User: An exposed phenylalanine lies on a strand of my target, a Lon N-terminal domain-containing protein from a Synergistaceae bacterium. What suits the surface around it?

Target sequence: MQNDFRGMLAPIFELKEGPFLLVPVFVVPVEIFSRGMMTRTSYSFHAAIVDAVNGQVTLLPQKSVVVLETELPGGKRLEPRVPRERAVDLAEEAARLVGKGKWTGALRYNSVMVDQERVRSTWRVWKIEGECLVDSATGRRENLGSLVAALLGEAGNPPDSSEP

Starting minibinder: MDLDGLKVNIYKDGRYVFIEVFKDVDENGNPILVVPISIRRKDGSRIPFYIEVPDTEEEREKLKEKIEKLIEEVQ

A model of the two together, with the target as the first chain:
């Protein structure tokens, strides 16, 4: 399992002092063709970051996602539970929803291409700071309890929680 | 080949062709086909683009031939 995951999402600060939480993720390249109601036709390039523990997807501009082939810091490594093929499906599903808000007339249709041959398996490194976690790649802060709940699925699941 | 709702998604040896066909109307209400295309060639170049053509039998036949050639080039 861990042999399939290498490197990390590039940190914006030095990873000298822990503790760290290491979450396996898939980086899935996605291309979205969008044709809007008022003629805004575009191609956009994204990277879908698929959490390999709970299947949650974050779409980011492709250029903002950098994977470094480097040694990981010491820390707790979570076990991946989402197979690569499912991560591709989850990325495509999330990409089809881009731009579809509560005003369904804003976007007429999306065409989504997932570049399955360029999927990367890597690590997202969180720094633990008291009751908060800091995503080393973005600086985004999460409450520790909220992240644990997201990684275990919905809060209140019995031990051996179900997949997301 | 039937163009209505066509979705081509083929990968081979680092190359791909992705094509989808949508029915649409132009600014005057005339029927058209909108065809997003994304190709990665053997040299690694990536070409995303789209085609708009009138939805006529003549244009459908030309599009079928073009799509068939694109598929052949990947395989």
């Amino acid at each position: 399992m861990q042999n399939d995951f290498r490197g990390m999402l590039a940190p914006i600060f030095e990873l000298k002092e822990g503790p760290f939480l290491l979450v396996p993720v898939f980086v899935v390249p996605v291309e979205i063709f969008s044709r809007g109601m008022m003629t805004r036709t575009s191609y956009s390039f994204h990277a879908a970051i698929v959490d390999a523990v709970n299947g949650q997807v974050t779409l980011l501009p492709q250029k903002s996602v950098v994977v470094l082939e480097t040694e990981l810091p010491g820390g707790k490594r979570l076990e991946p539970r989402v197979p690569r093929e499912r991560a591709v499906d989850l990325a495509e599903e999330a990409a089809r929803l881009v731009g579809k808000g509560k005003w369904t007339g804003a976007l007429r249709y999306n065409s989504v291409m997932v570049d399955q041959e360029r999927v990367r398996s890597t690590w997202r490194v969180w720094k633990i700071e008291g009751e908060c976690l800091v995503d080393s790649a973005t600086g985004r802060r999460e409450n520790l309890g909220s992240l644990v709940a997201a990684l275990l699925g919905e809060a209140g699941n019995p031990p051996d929680s179900s997949e997301p | 080949m039937d163009l209505d709702g066509l979705k081509v998604n083929i990968y081979k040896d680092g190359r791909y062709v992705f094509i989808e066909v949508f029915k649409d109307v132009d600014e005057n209400g005339n029927p058209i086909l909108v065809v997003p295309i994304s190709i990665r060639r053997k040299d690694g170049s990536r070409i995303p683009f789209y085609i708009e053509v009138p939805d006529t039998e003549e244009e459908r036949e030309k599009l079928k031939e073009k799509i068939e050639k694109l598929i052949e080039e990947v395989q």

Advisor: That is the target's F33, and the binder faces its sheet with four strands. All structures and outcomes here are computed rather than measured, and could be mistaken.

User: Is the E20L variant a poorer binder than the starting design?

Advisor: Yes, it is predicted to be far poorer. E20, on the binder's second strand, hydrogen-bonds to target S111. Leucine's side chain cannot, and no reliable binding pose emerges.

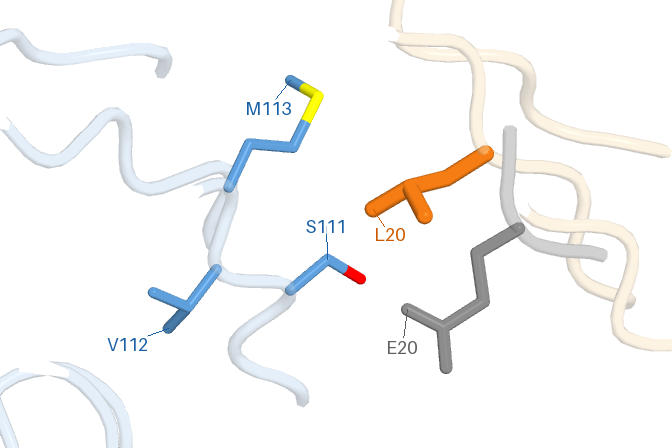
E20L near target S111, V112 and M113, with the old side chain gray, the new one orange and target residues blue. The close-ups each come from a single predicted structure, whose polar contacts are dashed; some don't hold up in repeat predictions, and the text doesn't count them.

User: Would I37N disrupt binding?

Advisor: Yes, severe disruption is predicted, with no dependable pose. Binder I37, on strand three, hydrogen-bonds to target Y43 through its backbone. Asparagine could too, so the loss may reflect the missing hydrophobic side chain.

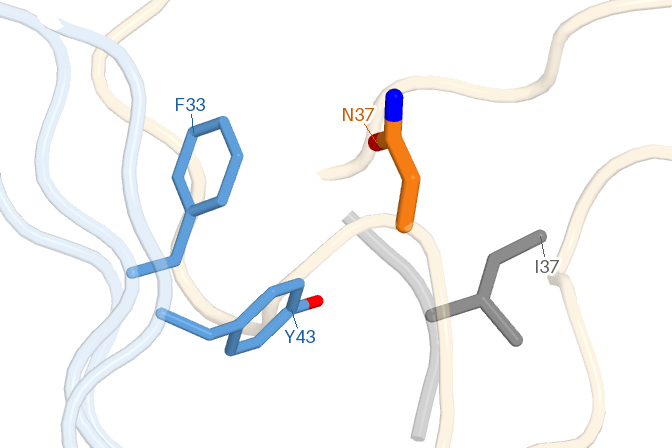
I37N overlaid on the earlier pose, beside target F33 and Y43.

User: Does K7I/F22V/F49I compromise binding?

Advisor: Yes, heavily, in the prediction. Originally, binder K7 pairs with target E92, F22 rests against target Y109 and S111, and F49's backbone bonds to target Y43. The variant has no clear placement, and no single mutation can be blamed.

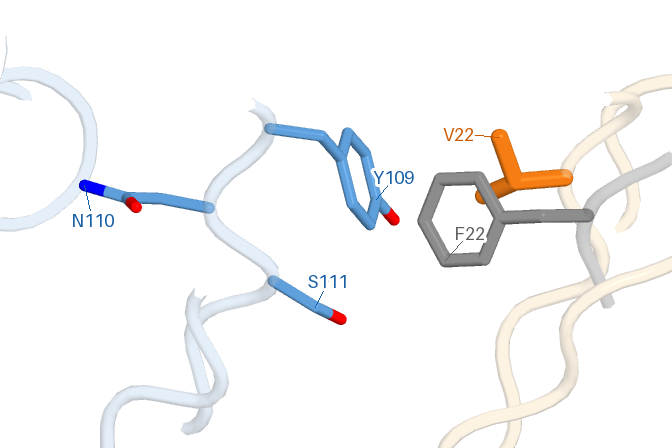
F22V beside target Y109, N110 and S111.

User: Thinking about F18L/R40Q/F49L. Worth it?

Advisor: Probably not; binding is predicted to fall sharply, leaving the pose uncertain. Binder F18 covers target V112 and M113, while R40 forms salt bridges with target D115 and E117. Two rings and a charge disappear together, so their effects are inseparable.

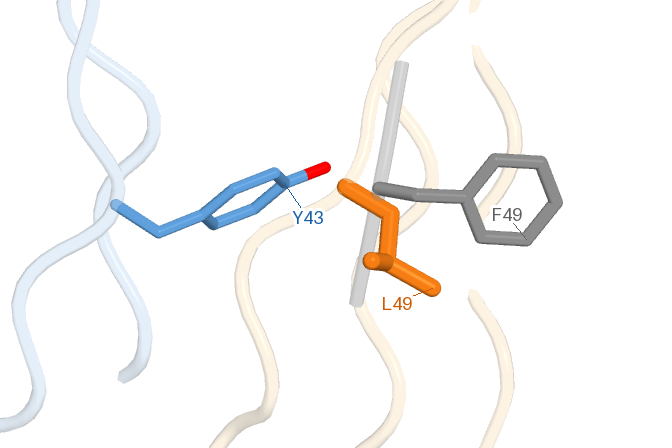
F49L overlaid on the earlier pose, near target Y43.

User: Is E20F/F22N/E52R a poorer binder?

Advisor: Yes, much poorer as modelled, with no convincing pose. It removes the binder's glutamate at target S111 and its ring at target Y109. On strand four, E52's salt bridge to target R35 gives way to a potentially repulsive charge. Any of these could contribute.

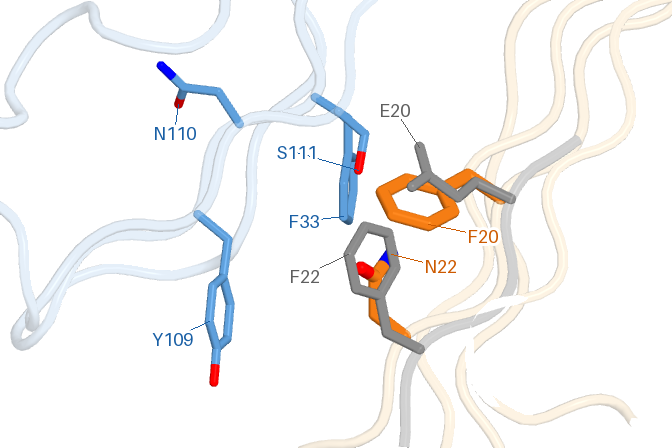
F22N and E20F with target F33, Y109, N110 and S111.

User: Would I32E disrupt binding?

Advisor: Yes, weaker binding is predicted, and the pose becomes unreliable. Binder I32, on strand three, only grazes target R35, so the contacts don't explain this.

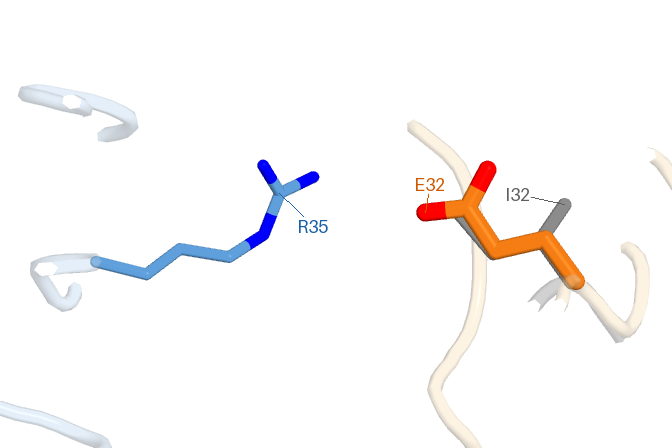
I32E overlaid on the earlier pose, next to target R35.

User: Does E20S compromise binding?

Advisor: Yes, a large loss is expected, without a settled pose. Serine can hydrogen-bond but may be too short to reach target S111. Since leucine also fails, glutamate's reach or charge probably matters.

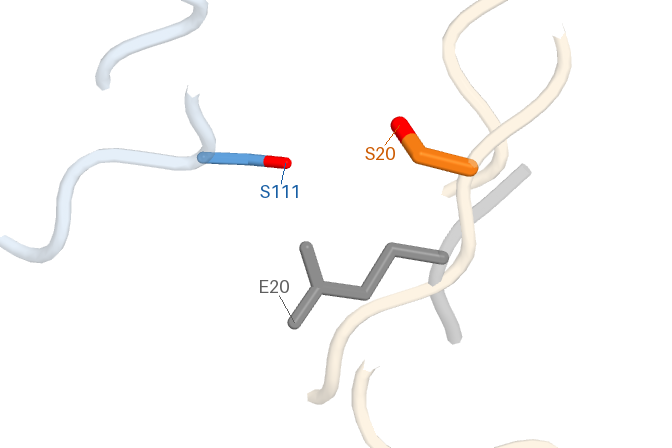
E20S opposite target S111.

User: Is Y50W worth making?

Advisor: Probably, yes. A large gain in binding is predicted. Binder Y50, on strand four, lies against target F33 and T41. Tryptophan keeps both and also reaches target Y43, so its broader ring plausibly covers this aromatic patch better. This becomes the working design.

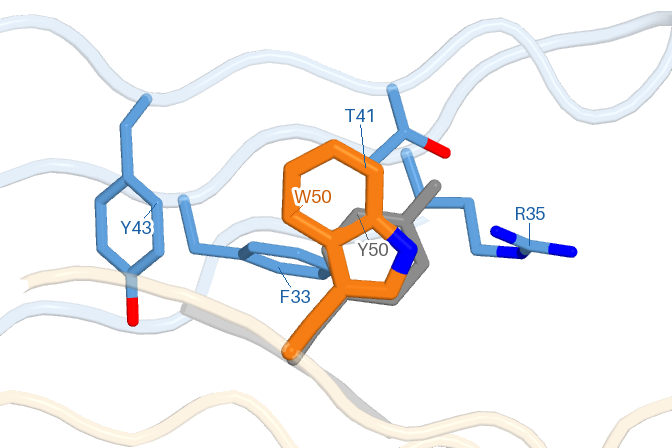
Y50W among target F33, R35, T41 and Y43.

User: Is F22I a poorer binder than the working design?

Advisor: No, it is predicted to be about equivalent. Isoleucine on strand two still meets target Y109, though both it and binder P36 lose touch with target S111. Binder D24 gains packing against Y109, perhaps compensating. The working design keeps F22.

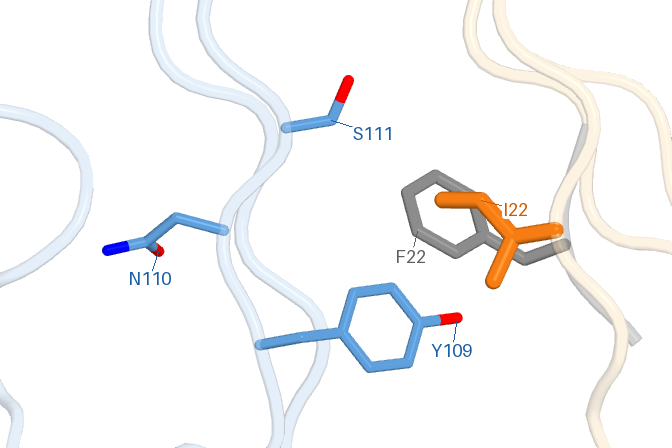
F22I beside target Y109, N110 and S111.

User: Would N9Y disrupt binding?

Advisor: No, it enhances predicted binding. N9, on the binder's first strand, has no lasting target contact. The longer tyrosine lies against target M113 and Q116 and hydrogen-bonds to the backbones of V114 and Q116, apparently extending the interface. Binder Y11 switches its hydrogen bond from V114 to Q116. N9Y is carried forward.

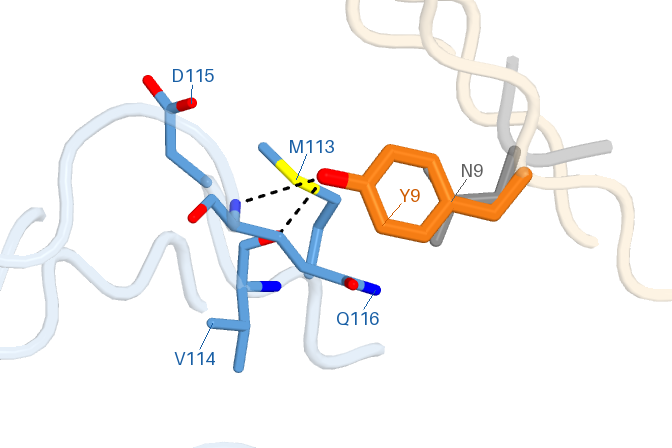
N9Y alongside target M113, V114, D115 and Q116.

User: Does I10V/Y11P/P48S compromise binding?

Advisor: No, it's a predicted improvement. On strand four, serine keeps proline's contacts with target Y43 and F45 and adds a hydrogen bond to target E31. Binder P11 still touches target E117 but gives up Q116, binder Y9 loses its bond to target V114, and position 10 makes no steady contact either way. The new hydroxyl may help, but this round doesn't isolate it. All three mutations join the working design.

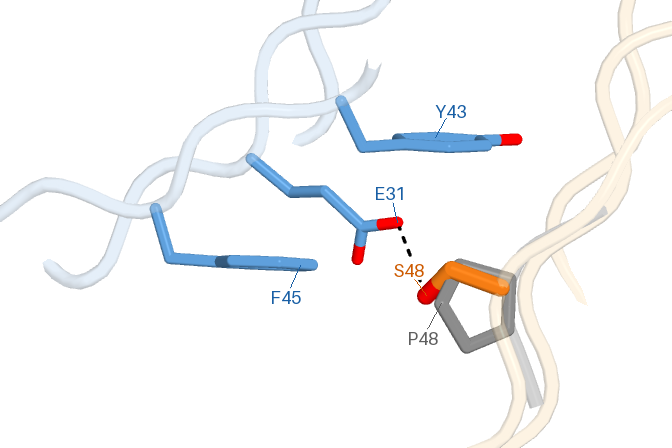
P48S with target E31, Y43 and F45.

User: Thinking about P36A. Worth it?

Advisor: Probably not; predicted binding drops steeply, and no trustworthy pose remains. Binder P36, on strand three, sits against target F33. Proline may supply both a snug surface for that ring and a rigid backbone.

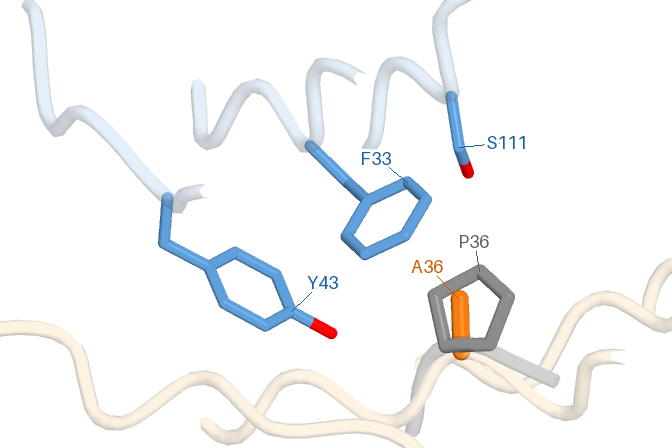
P36A overlaid on the earlier pose, near target F33, Y43 and S111.

User: Is I37E a poorer binder?

Advisor: Yes, far poorer by prediction. The backbone bond to target Y43 goes, and glutamate merely brushes target F33. Binder G14, D24 and V34 also lose contacts, though F18 and P36 gain some. Together with I37N, this suggests the position needs a nonpolar side chain.

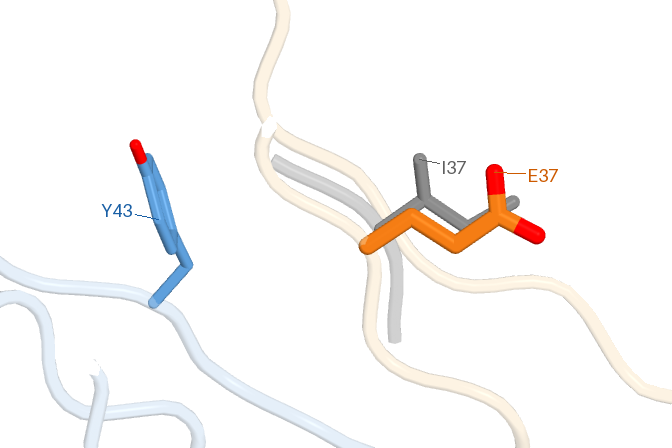
I37E next to target Y43.

User: Would I32E/P36R/R40D disrupt binding?

Advisor: Yes, modelled binding is badly disrupted, with no clear pose. The binder loses its proline at target F33 and reverses the charge that pairs with target D115. I32E already hurts alone in an earlier round, but each mutation's share here is unknown.

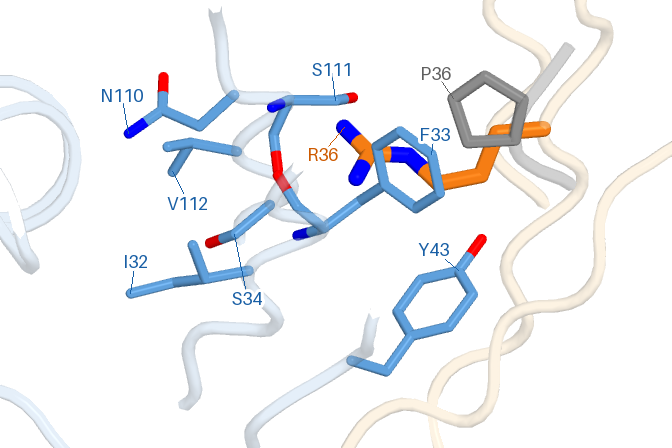
P36R overlaid on the earlier pose, with target residues including F33, Y43 and S111.

User: Does R40E alone compromise binding?

Advisor: Yes, greatly, according to the prediction. Binder R40, on strand three, pairs with target D115 despite lying near the positive R118. Glutamate pairs with R118 instead, but the pose shifts and binder R46 loses target F45 and Q62. The D115 pairing may hold the binder in register.

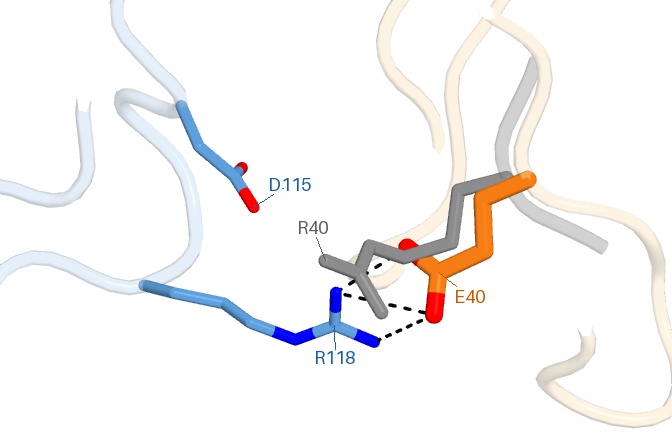
R40E with target D115 and R118.

User: Is K12L worth a try?

Advisor: Probably not; a large fall in binding is expected, with the placement uncertain. Binder K12, on strand one, hardly reaches target E117, so its contacts leave this unexplained.

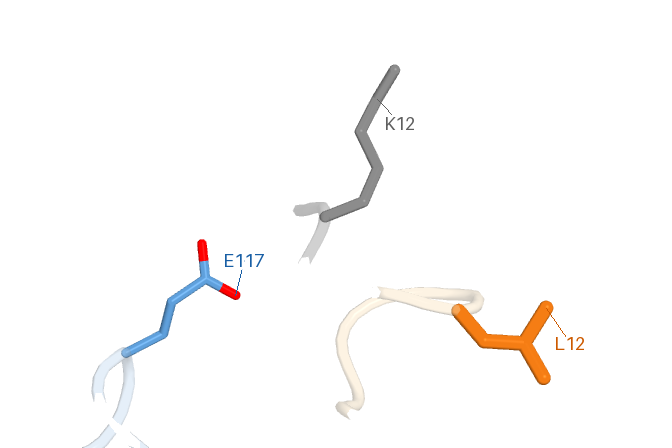
K12L overlaid on the earlier pose, near target E117.

User: Is Y9W/F22L/E52R a poorer binder?

Advisor: Yes, it is computed to be much poorer and lacks a reliable pose. Tryptophan has no hydroxyl for target Q116's backbone, leucine reshapes the contact with target Y109 and S111, and arginine may repel target R35. The causes can't be separated.

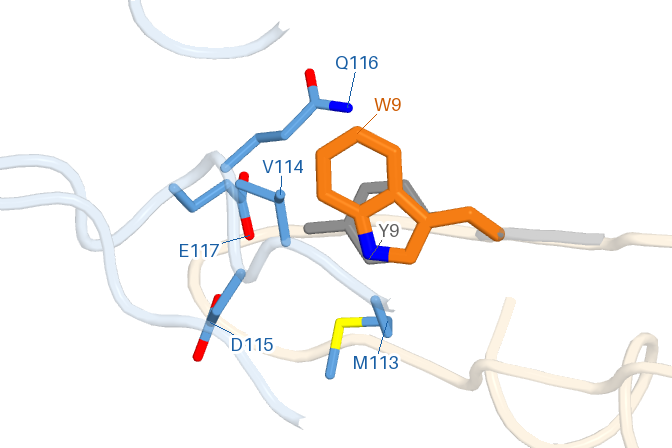
Y9W overlaid on the earlier pose, along target M113 through E117.

User: Which design comes out best?

Advisor: The one carrying N9Y/I10V/Y11P/P48S/Y50W. It is predicted to bind far better than the start, with a confidently modelled interface.

Its sequence: MDLDGLKVYVPKDGRYVFIEVFKDVDENGNPILVVPISIRRKDGSRISFWIEVPDTEEEREKLKEKIEKLIEEVQ

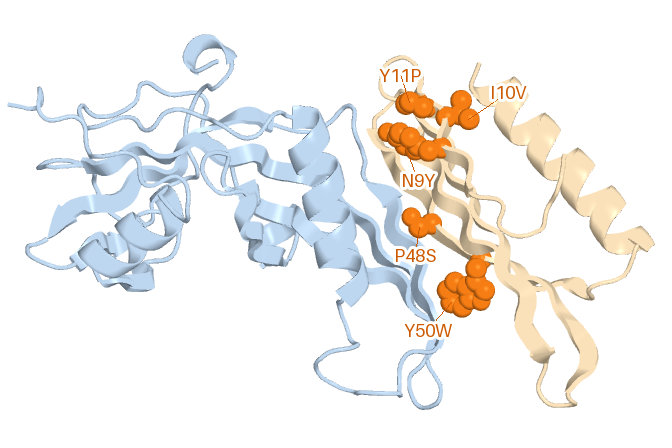
The final complex, with the target pale blue, the binder pale orange and side chains that differ from the start as orange spheres.

User: So what does this target want from a binder?

Advisor: The predictions favor broad aromatic coverage: binder W50 over target F33, T41 and Y43, and binder Y9 along target M113 and Q116. On strand three, they favor proline at 36 against target F33 and a nonpolar residue at 37, whose backbone bonds to target Y43. Binder position 22 accepts phenylalanine or isoleucine against target Y109.

Among polar contacts, they favor binder E20 at target S111 and binder R40 at target D115. Binder S48 at target E31, K7 at target E92 and E52 at target R35 belong to the best design, but are tested only in combinations.

They argue against leucine or serine at binder position 20, alanine at 36, polar residues at 37 and a negative charge at 40. Even binder K12 and I32 deserve caution, since slight contact doesn't make a position free to change.